# Redesigning an antibody Fv against zebrafish LYR motif-containing protein 9

The target was LYR motif-containing protein 9 from Danio rerio: MSPVAGAKFVRTPLQLYRYLLRCCRLLPSEAMQKHYQHAIRQSYNSHVDEDDPQRIQMIIQRAISDADWILNKYTKKK

The starting design was an antibody Fv: VH: QVQLVQSGAEVKKPGASVKVSCKAFGYTFTTHRMHWVRQAPGQGLEWVGWISLNKGKTNYAQKFQGRVTMTRDTSISTAYMELSRLRSDDTAVYYCARRDPSKIDRIIWGQGTMVTVSS VL: DIQMTQSPSSVSASVGDRVTIACRASESDDPPVNWYQQRPGKAPQLLIYAIDSLASGVPSRFSGSGSGTDFTLTINSLQPEDFATYYCQQRLSSPYTFGGGTKLEIK

Structure prediction before any mutation:
């Protein structure tokens, strides 16, 4: 699965959560995957009750950008 | 200290309505959502719905859609849950709960309100 | 809707024992799962949030784990004050459903 191809369909917190977990499975080691899974869950928990549509979209865009950076950094030798 | 204080126990007949209040102390009321959870005697926890304390938007479990109305009054830091057309199987303790606005890992619960529906 | 199937429904154990409680989500991609302790006559209290994060003030003998659809709460070195009912809850999407509960009885 290509999580990069799915980024343009991310509109909601739930879609973001699922997208980030797919990105996480592309990381090269189990330790790294577990580290970022924990971070994804914490971020989702901290923002799950956010109701402001503009803030939600900013969170989504920042998270996608961060995921692209992390994947590019740790998977470019693949 | 942040706390939620709920209204007292209610006894109702089938077909009536009940309105439970949940007053917040010691923090900014209008952030985040207030959740309502009920527990029938000897039974497990059941999620009823949430209300956005800022905007008033609601989201109800399908089982309660059409019978439950959640409101809030920000001027007195109070949330309400009203359940109509009561049945005997609505007998339960009703809890309000919310995330502590300053602590990611803390959930504040009201003390519970017993609602008894009997003929 | 995501259903949460919790097992066992009850367990009897001795002080010092290790107890594991399981919760299975019906269909989901790694839902964030909370665990709650409820003592008789009291409101529930958060123990574990986001699957494996210990809530502040909760003793370290409590831990959570899991992924996919299978999640666990573990109590190491059971203490008398751990007599309570335990609930899992999925926090991925509304309705935020609970498991059926596990009553822990101390022998």

All structures and effects on binding described here were computed, not measured. H: and L: mark heavy- and light-chain residues, target residues have no prefix, and numbering runs sequentially along each chain.

The light chain lay against the target's helices, with L:Pro32 and L:Leu92 on Tyr17 and Tyr44, and L:Asp52 paired with Arg41. The heavy chain faced an acidic loop, where H:Arg33 formed salt bridges with Asp49 and Asp51. Each mutant was made from, and compared with, the best design so far, called the working design.

## 1. L:Ile51 to Val

Predicted binding with L:Ile51 to Val improved greatly, and the change was kept. Both side chains rested against Arg41 from CDR-L2, but new links appeared elsewhere: L:Asp29 to Arg18, L:Asp30 to Gln37, and the L:Gly66 backbone to Arg41. The smaller valine may have let the light chain settle closer.

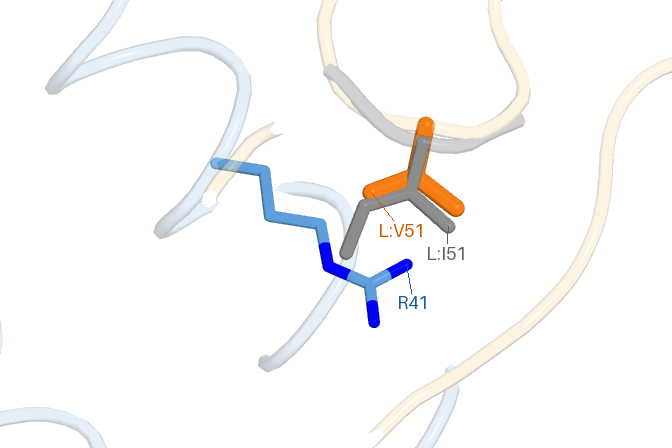
L:Ile51 to Val beside Arg41, with the old side chain gray, the new one orange and the target blue. Throughout, dashed lines are the polar contacts of just the one model drawn; the text counts only contacts that most of the models share.

## 2. H:Arg99 to Lys, L:Ala55 to Gly, L:Arg91 to Ile

This mutant had higher predicted affinity, so all three changes were carried forward. In CDR-H3, H:Lys99 hydrogen-bonded to the backbone of Asn45, where arginine had used that of Ser46. L:Ile91 gave up a salt bridge with Asp49 and only grazed Tyr44, while L:Gly55 made no lasting contact. No single change could be credited.

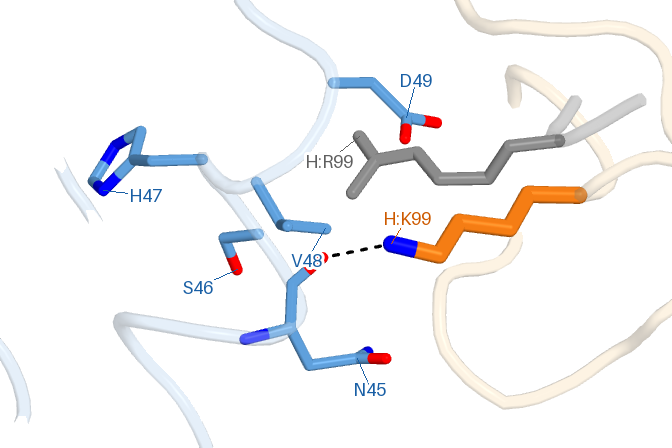
H:Arg99 to Lys beside the stretch from Asn45 to Asp49.

## 3. L:Ser93 to Glu

L:Ser93 to Glu was predicted to favor complex formation slightly and joined the working design. Serine in CDR-L3 had only brushed Leu14. Glutamate lay against it and formed a salt bridge with Arg18, suggesting that both length and charge helped.

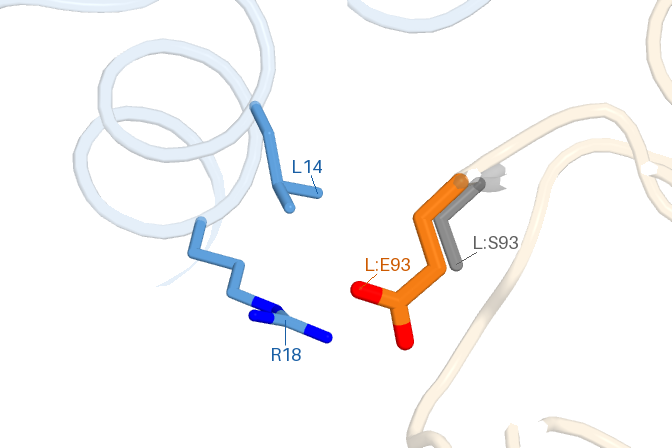
L:Ser93 to Glu with Leu14 and Arg18.

## 4. H:His32 to Tyr, H:Lys55 to Leu, H:Ile104 to Gln

The modelled interface was about as stable as before, and the changes were dropped. H:Tyr32 stayed against Asp49, H:Leu55 met Asp51, and H:Gln104 traded a backbone hydrogen bond with Asn45 for a bond to Ser46. Losing the links from H:Arg33 to Asp49 and L:Asp52 to His38 may have offset any gain.

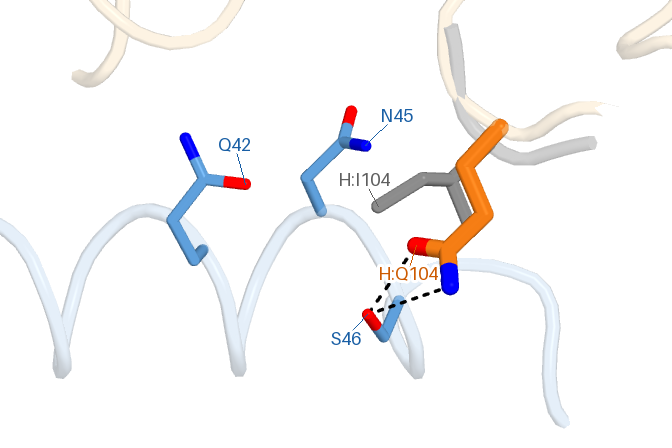
H:Ile104 to Gln with Gln42, Asn45 and Ser46.

## 5. H:Ser52 to His, H:Asn54 to Lys, L:Ile91 to Val

This mutant was expected to bind no differently and was set aside. H:His52 leaned on Asp51 in place of serine's hydrogen bond, while nearby H:Lys55 bonded to the Asp51 backbone, perhaps compensating. The other two positions had little contact before or after.

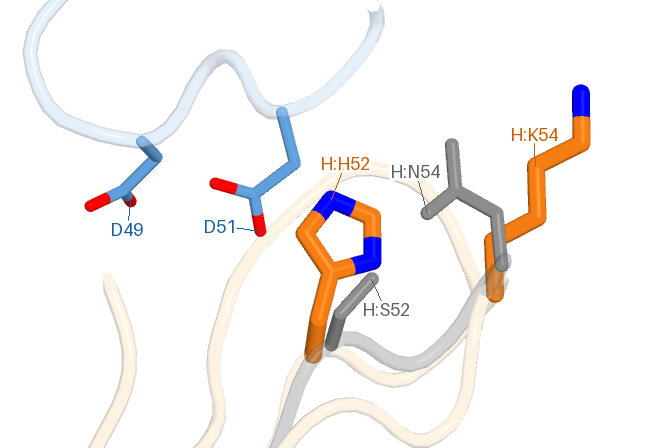
H:Ser52 to His and H:Asn54 to Lys with Asp49 and Asp51.

## 6. H:Lys99 to Trp

The computed verdict on H:Lys99 to Trp was strongly detrimental, so lysine stayed. Tryptophan covered Asn45, Val48 and Asp49 but lost the hydrogen bond to Asn45. Salt bridges from H:Arg33 to Asp49 and L:Asp52 to Arg41 also vanished, suggesting that the bulky ring disturbed both chains' fit.

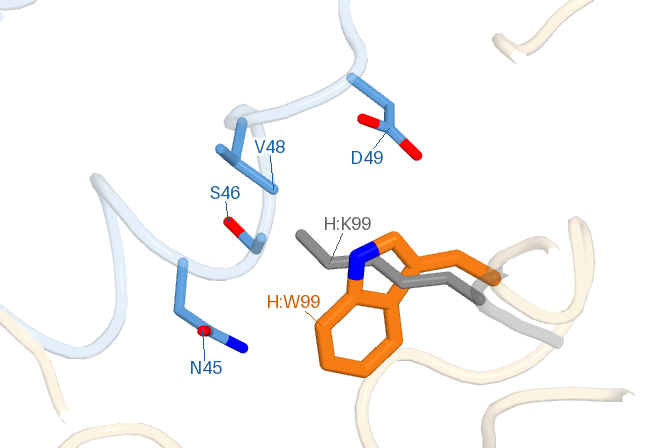
H:Lys99 to Trp with Asn45, Ser46, Val48 and Asp49.

## 7. L:Asp30 to Val

Predicted binding with L:Asp30 to Val worsened sharply, and the change was rejected. This CDR-L1 aspartate had touched Leu21, hydrogen-bonded to Gln37 and paired with Arg41. Valine kept only the backbone bond to Tyr17, presumably because a nonpolar side chain could not replace the carboxylate.

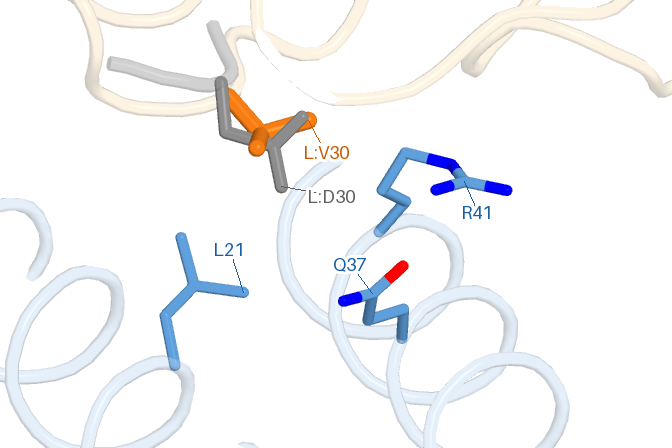
L:Asp30 to Val with Leu21, Gln37 and Arg41.

## 8. H:Arg33 to Gly

The H:Arg33 to Gly mutant had far lower predicted affinity and was discarded. From CDR-H1, arginine had held the Val48 backbone and both Asp49 and Asp51. Glycine offered only a backbone bond to Asp49, and new contacts from H:Trp50 to that residue apparently could not make up for the missing charge.

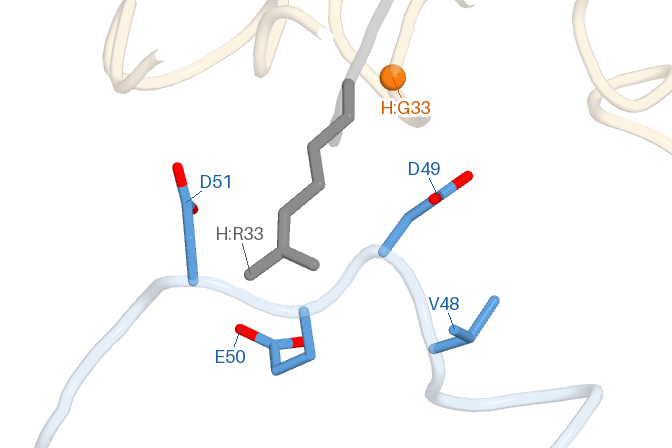
H:Arg33 to Gly with Val48, Asp49, Glu50 and Asp51.

## 9. H:Ile104 to Ser

H:Ile104 to Ser was predicted to leave complex formation unaffected, so isoleucine remained. Both residues bonded to Asn45 through their backbone, which probably made this CDR-H3 side chain unimportant.

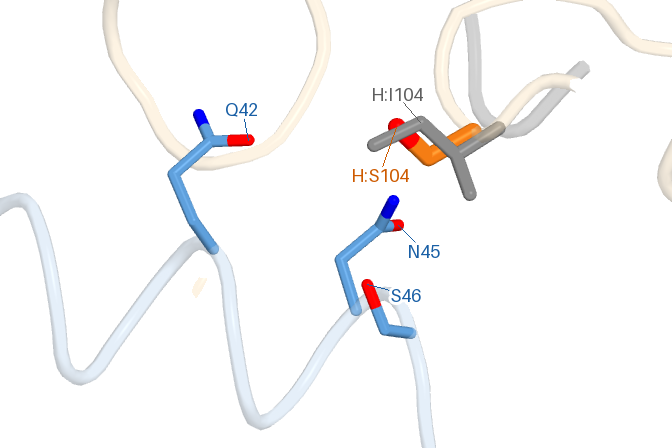
H:Ile104 to Ser with Gln42, Asn45 and Ser46.

## 10. H:His32 to Lys

After H:His32 to Lys, the modelled interface was about equally stable, and histidine stayed. Lysine formed a salt bridge with Asp49, which histidine had simply rested against. However, H:Arg33 lost its own bridge to Asp49 and its bond to Val48, so the new charge seemed to displace an existing one.

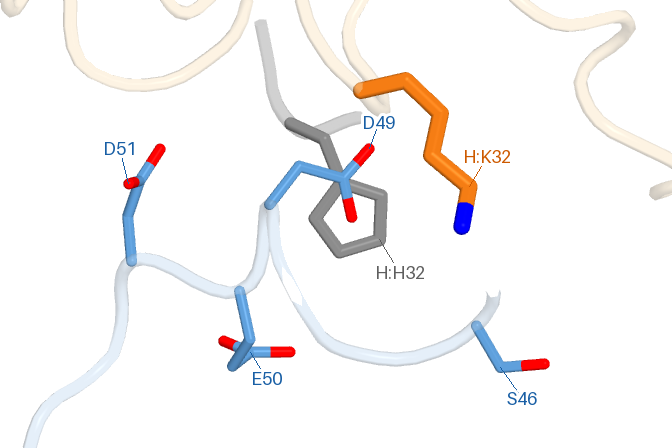
H:His32 to Lys with Ser46, Asp49, Glu50 and Asp51.

## 11. H:Asn54 to Lys

With H:Asn54 to Lys alone, the Fv was expected to bind much the same, and the change was dropped. Asparagine in CDR-H2 had only skimmed Asp51, and lysine found no stable partner despite its complementary charge.

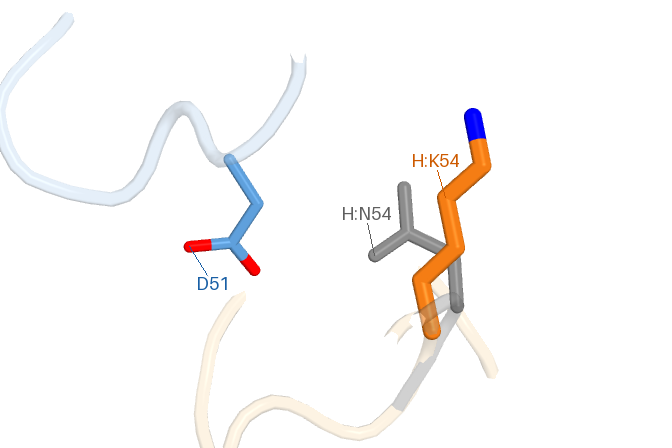
H:Asn54 to Lys with Asp51.

## 12. H:Lys103 to Arg

H:Lys103 to Arg was computed to be inconsequential and was not kept. The swap preserved the charge at a CDR-H3 position where neither residue engaged the target consistently.

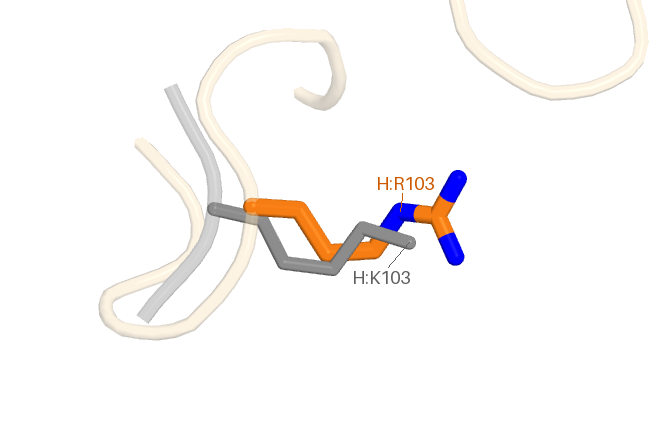
H:Lys103 to Arg, with no target residue close enough to draw.

## 13. H:Ile104 to Asn

Predicted binding with H:Ile104 to Asn held level, leaving the working design unchanged. Asparagine kept the backbone bond to Asn45 and added a hydrogen bond to Ser46, while H:Arg33 exchanged its Asp49 salt bridge for a backbone bond. An extra hydrogen bond may earn little when it replaces one to water.

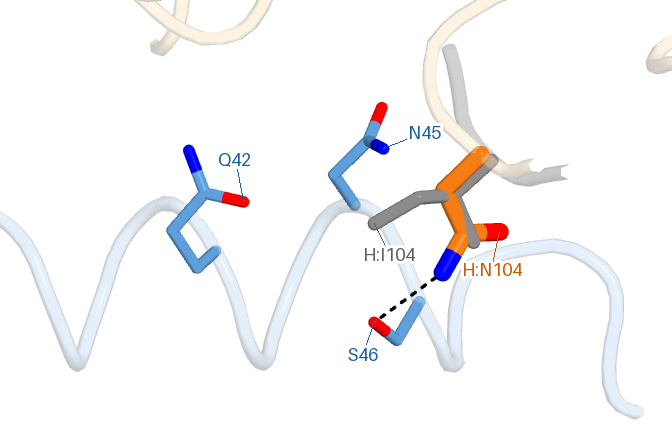
H:Ile104 to Asn with Gln42, Asn45 and Ser46.

## 14. H:Lys57 to Glu

The H:Lys57 to Glu mutant had lower predicted affinity and was rejected. Neither CDR-H2 residue held a target contact, yet H:Arg33 lost both salt bridges as the surrounding contacts rearranged. Reversing a charge on the chain facing the acidic loop may have caused repulsion at a distance.

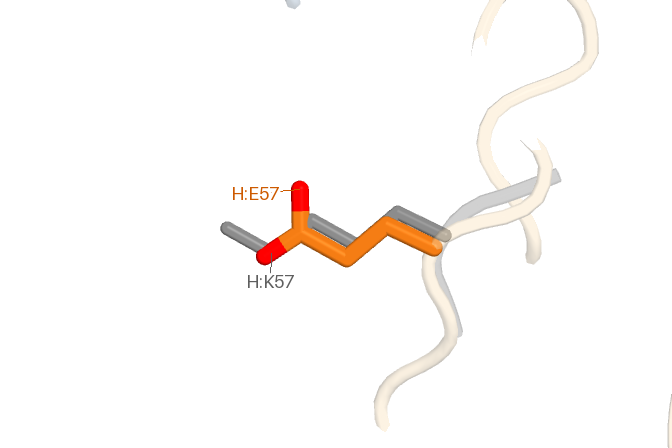
H:Lys57 to Glu, with no target residue within drawing range.

## 15. L:Pro32 to Ile

L:Pro32 to Ile was predicted to favor complex formation slightly and was adopted. Isoleucine kept proline's contacts with Tyr17 and Tyr44 and also reached Arg41, plausibly filling the space beside CDR-L1 better. H:Arg33 again swapped its Asp49 salt bridge for a backbone bond.

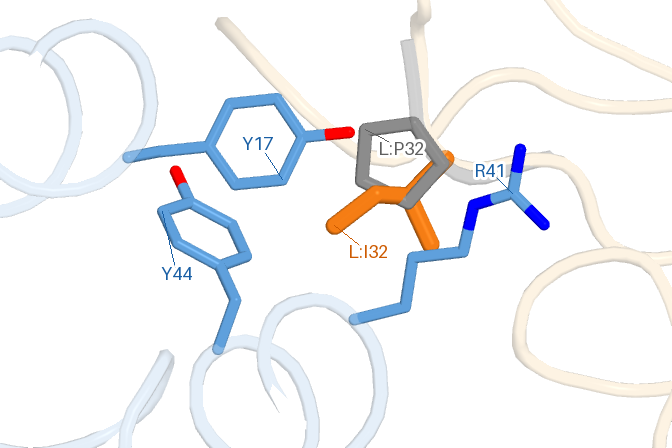
L:Pro32 to Ile with Tyr17, Arg41 and Tyr44.

## 16. H:Trp50 to Arg

The modelled interface after H:Trp50 to Arg was less stable, so tryptophan stayed. It had made no persistent target contact, and arginine merely grazed Val48. H:Arg33 lost its salt bridge with Asp51, hinting that the CDR-H2 tryptophan helped position it.

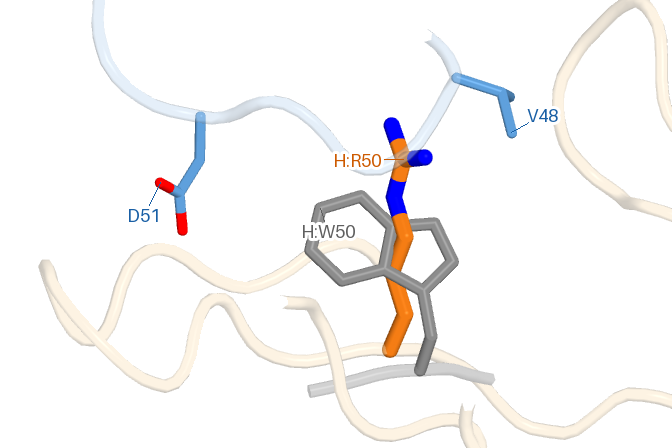
H:Trp50 to Arg with Val48 and Asp51.

## 17. H:Lys99 to Thr, L:Asp30 to Gln, L:Asp52 to Tyr

This mutant was expected to bind far worse and was discarded. It could not be placed reliably on the target, so its contacts were unknown. Removing both aspartates that had paired with Arg41 was a plausible cause, though inseparable from removing the lysine bonded to Asn45.

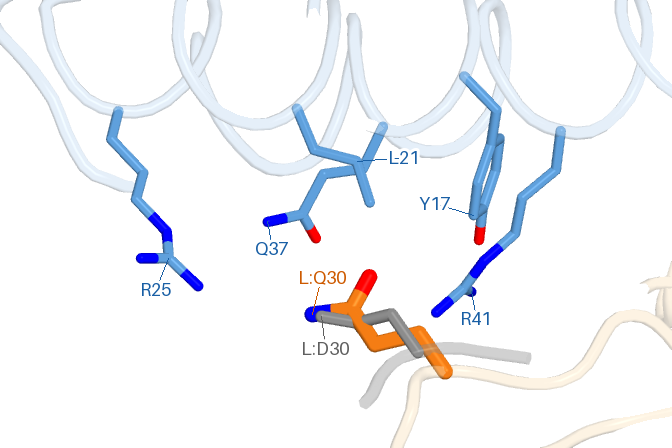
L:Asp30 to Gln with Tyr17, Leu21, Arg25, Gln37 and Arg41.

## 18. H:Thr31 to Arg

The computed effect of H:Thr31 to Arg was negligible, and threonine remained. Neither residue settled against the target from CDR-H1, although neighboring H:His32 gained a hydrogen bond to Asp49.

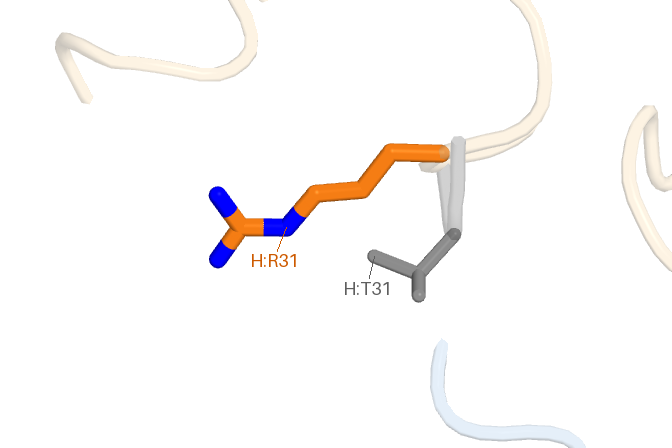
H:Thr31 to Arg, with no target residue near enough to show.

## What the target wants from a binder

The best design overall was mutant 15: VH: QVQLVQSGAEVKKPGASVKVSCKAFGYTFTTHRMHWVRQAPGQGLEWVGWISLNKGKTNYAQKFQGRVTMTRDTSISTAYMELSRLRSDDTAVYYCARKDPSKIDRIIWGQGTMVTVSS VL: DIQMTQSPSSVSASVGDRVTIACRASESDDPIVNWYQQRPGKAPQLLIYAVDSLGSGVPSRFSGSGSGTDFTLTINSLQPEDFATYYCQQILESPYTFGGGTKLEIK

It carried H:Lys99, L:Ile32, L:Val51, L:Gly55, L:Ile91 and L:Glu93, and was predicted to bind far better than the start, with a confidently modelled interface.

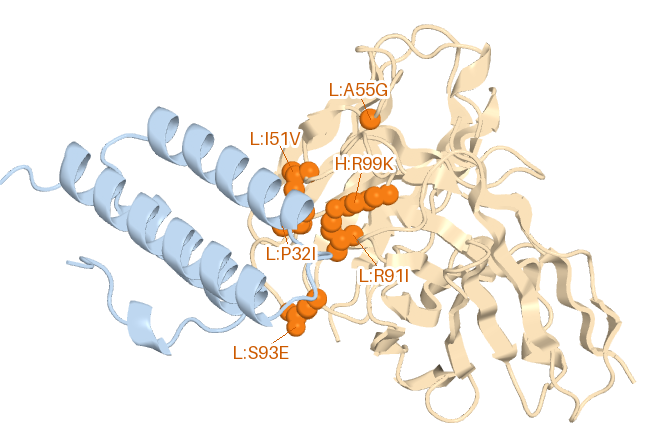
The final complex, with the target pale blue, the binder pale orange and side chains that differ from the start as orange spheres.

On the helices, the predictions favored carboxylates at L:Asp30 and L:Asp52 around Arg41, a compact L:Val51 beside it, and nonpolar L:Ile32 and L:Leu92 against Tyr17 and Tyr44. L:Glu93 on Leu14 added a little, although its Arg18 salt bridge was absent from the final model.

On the heavy chain, they favored a slender hydrogen-bond donor, H:Lys99, at Asn45, and a positive H:Arg33 at the acidic loop. That arginine's salt bridge to Asp49 seemed dispensable, whereas every mutant seen to lose its bridge to Asp51 fared worse.

Extra polar or positive side chains at the edge brought no predicted gain. The predictions argued against removing the charge at L:Asp30 or H:Arg33, putting a bulky ring in place of H:Lys99, making H:Lys57 acidic, or replacing H:Trp50 with arginine.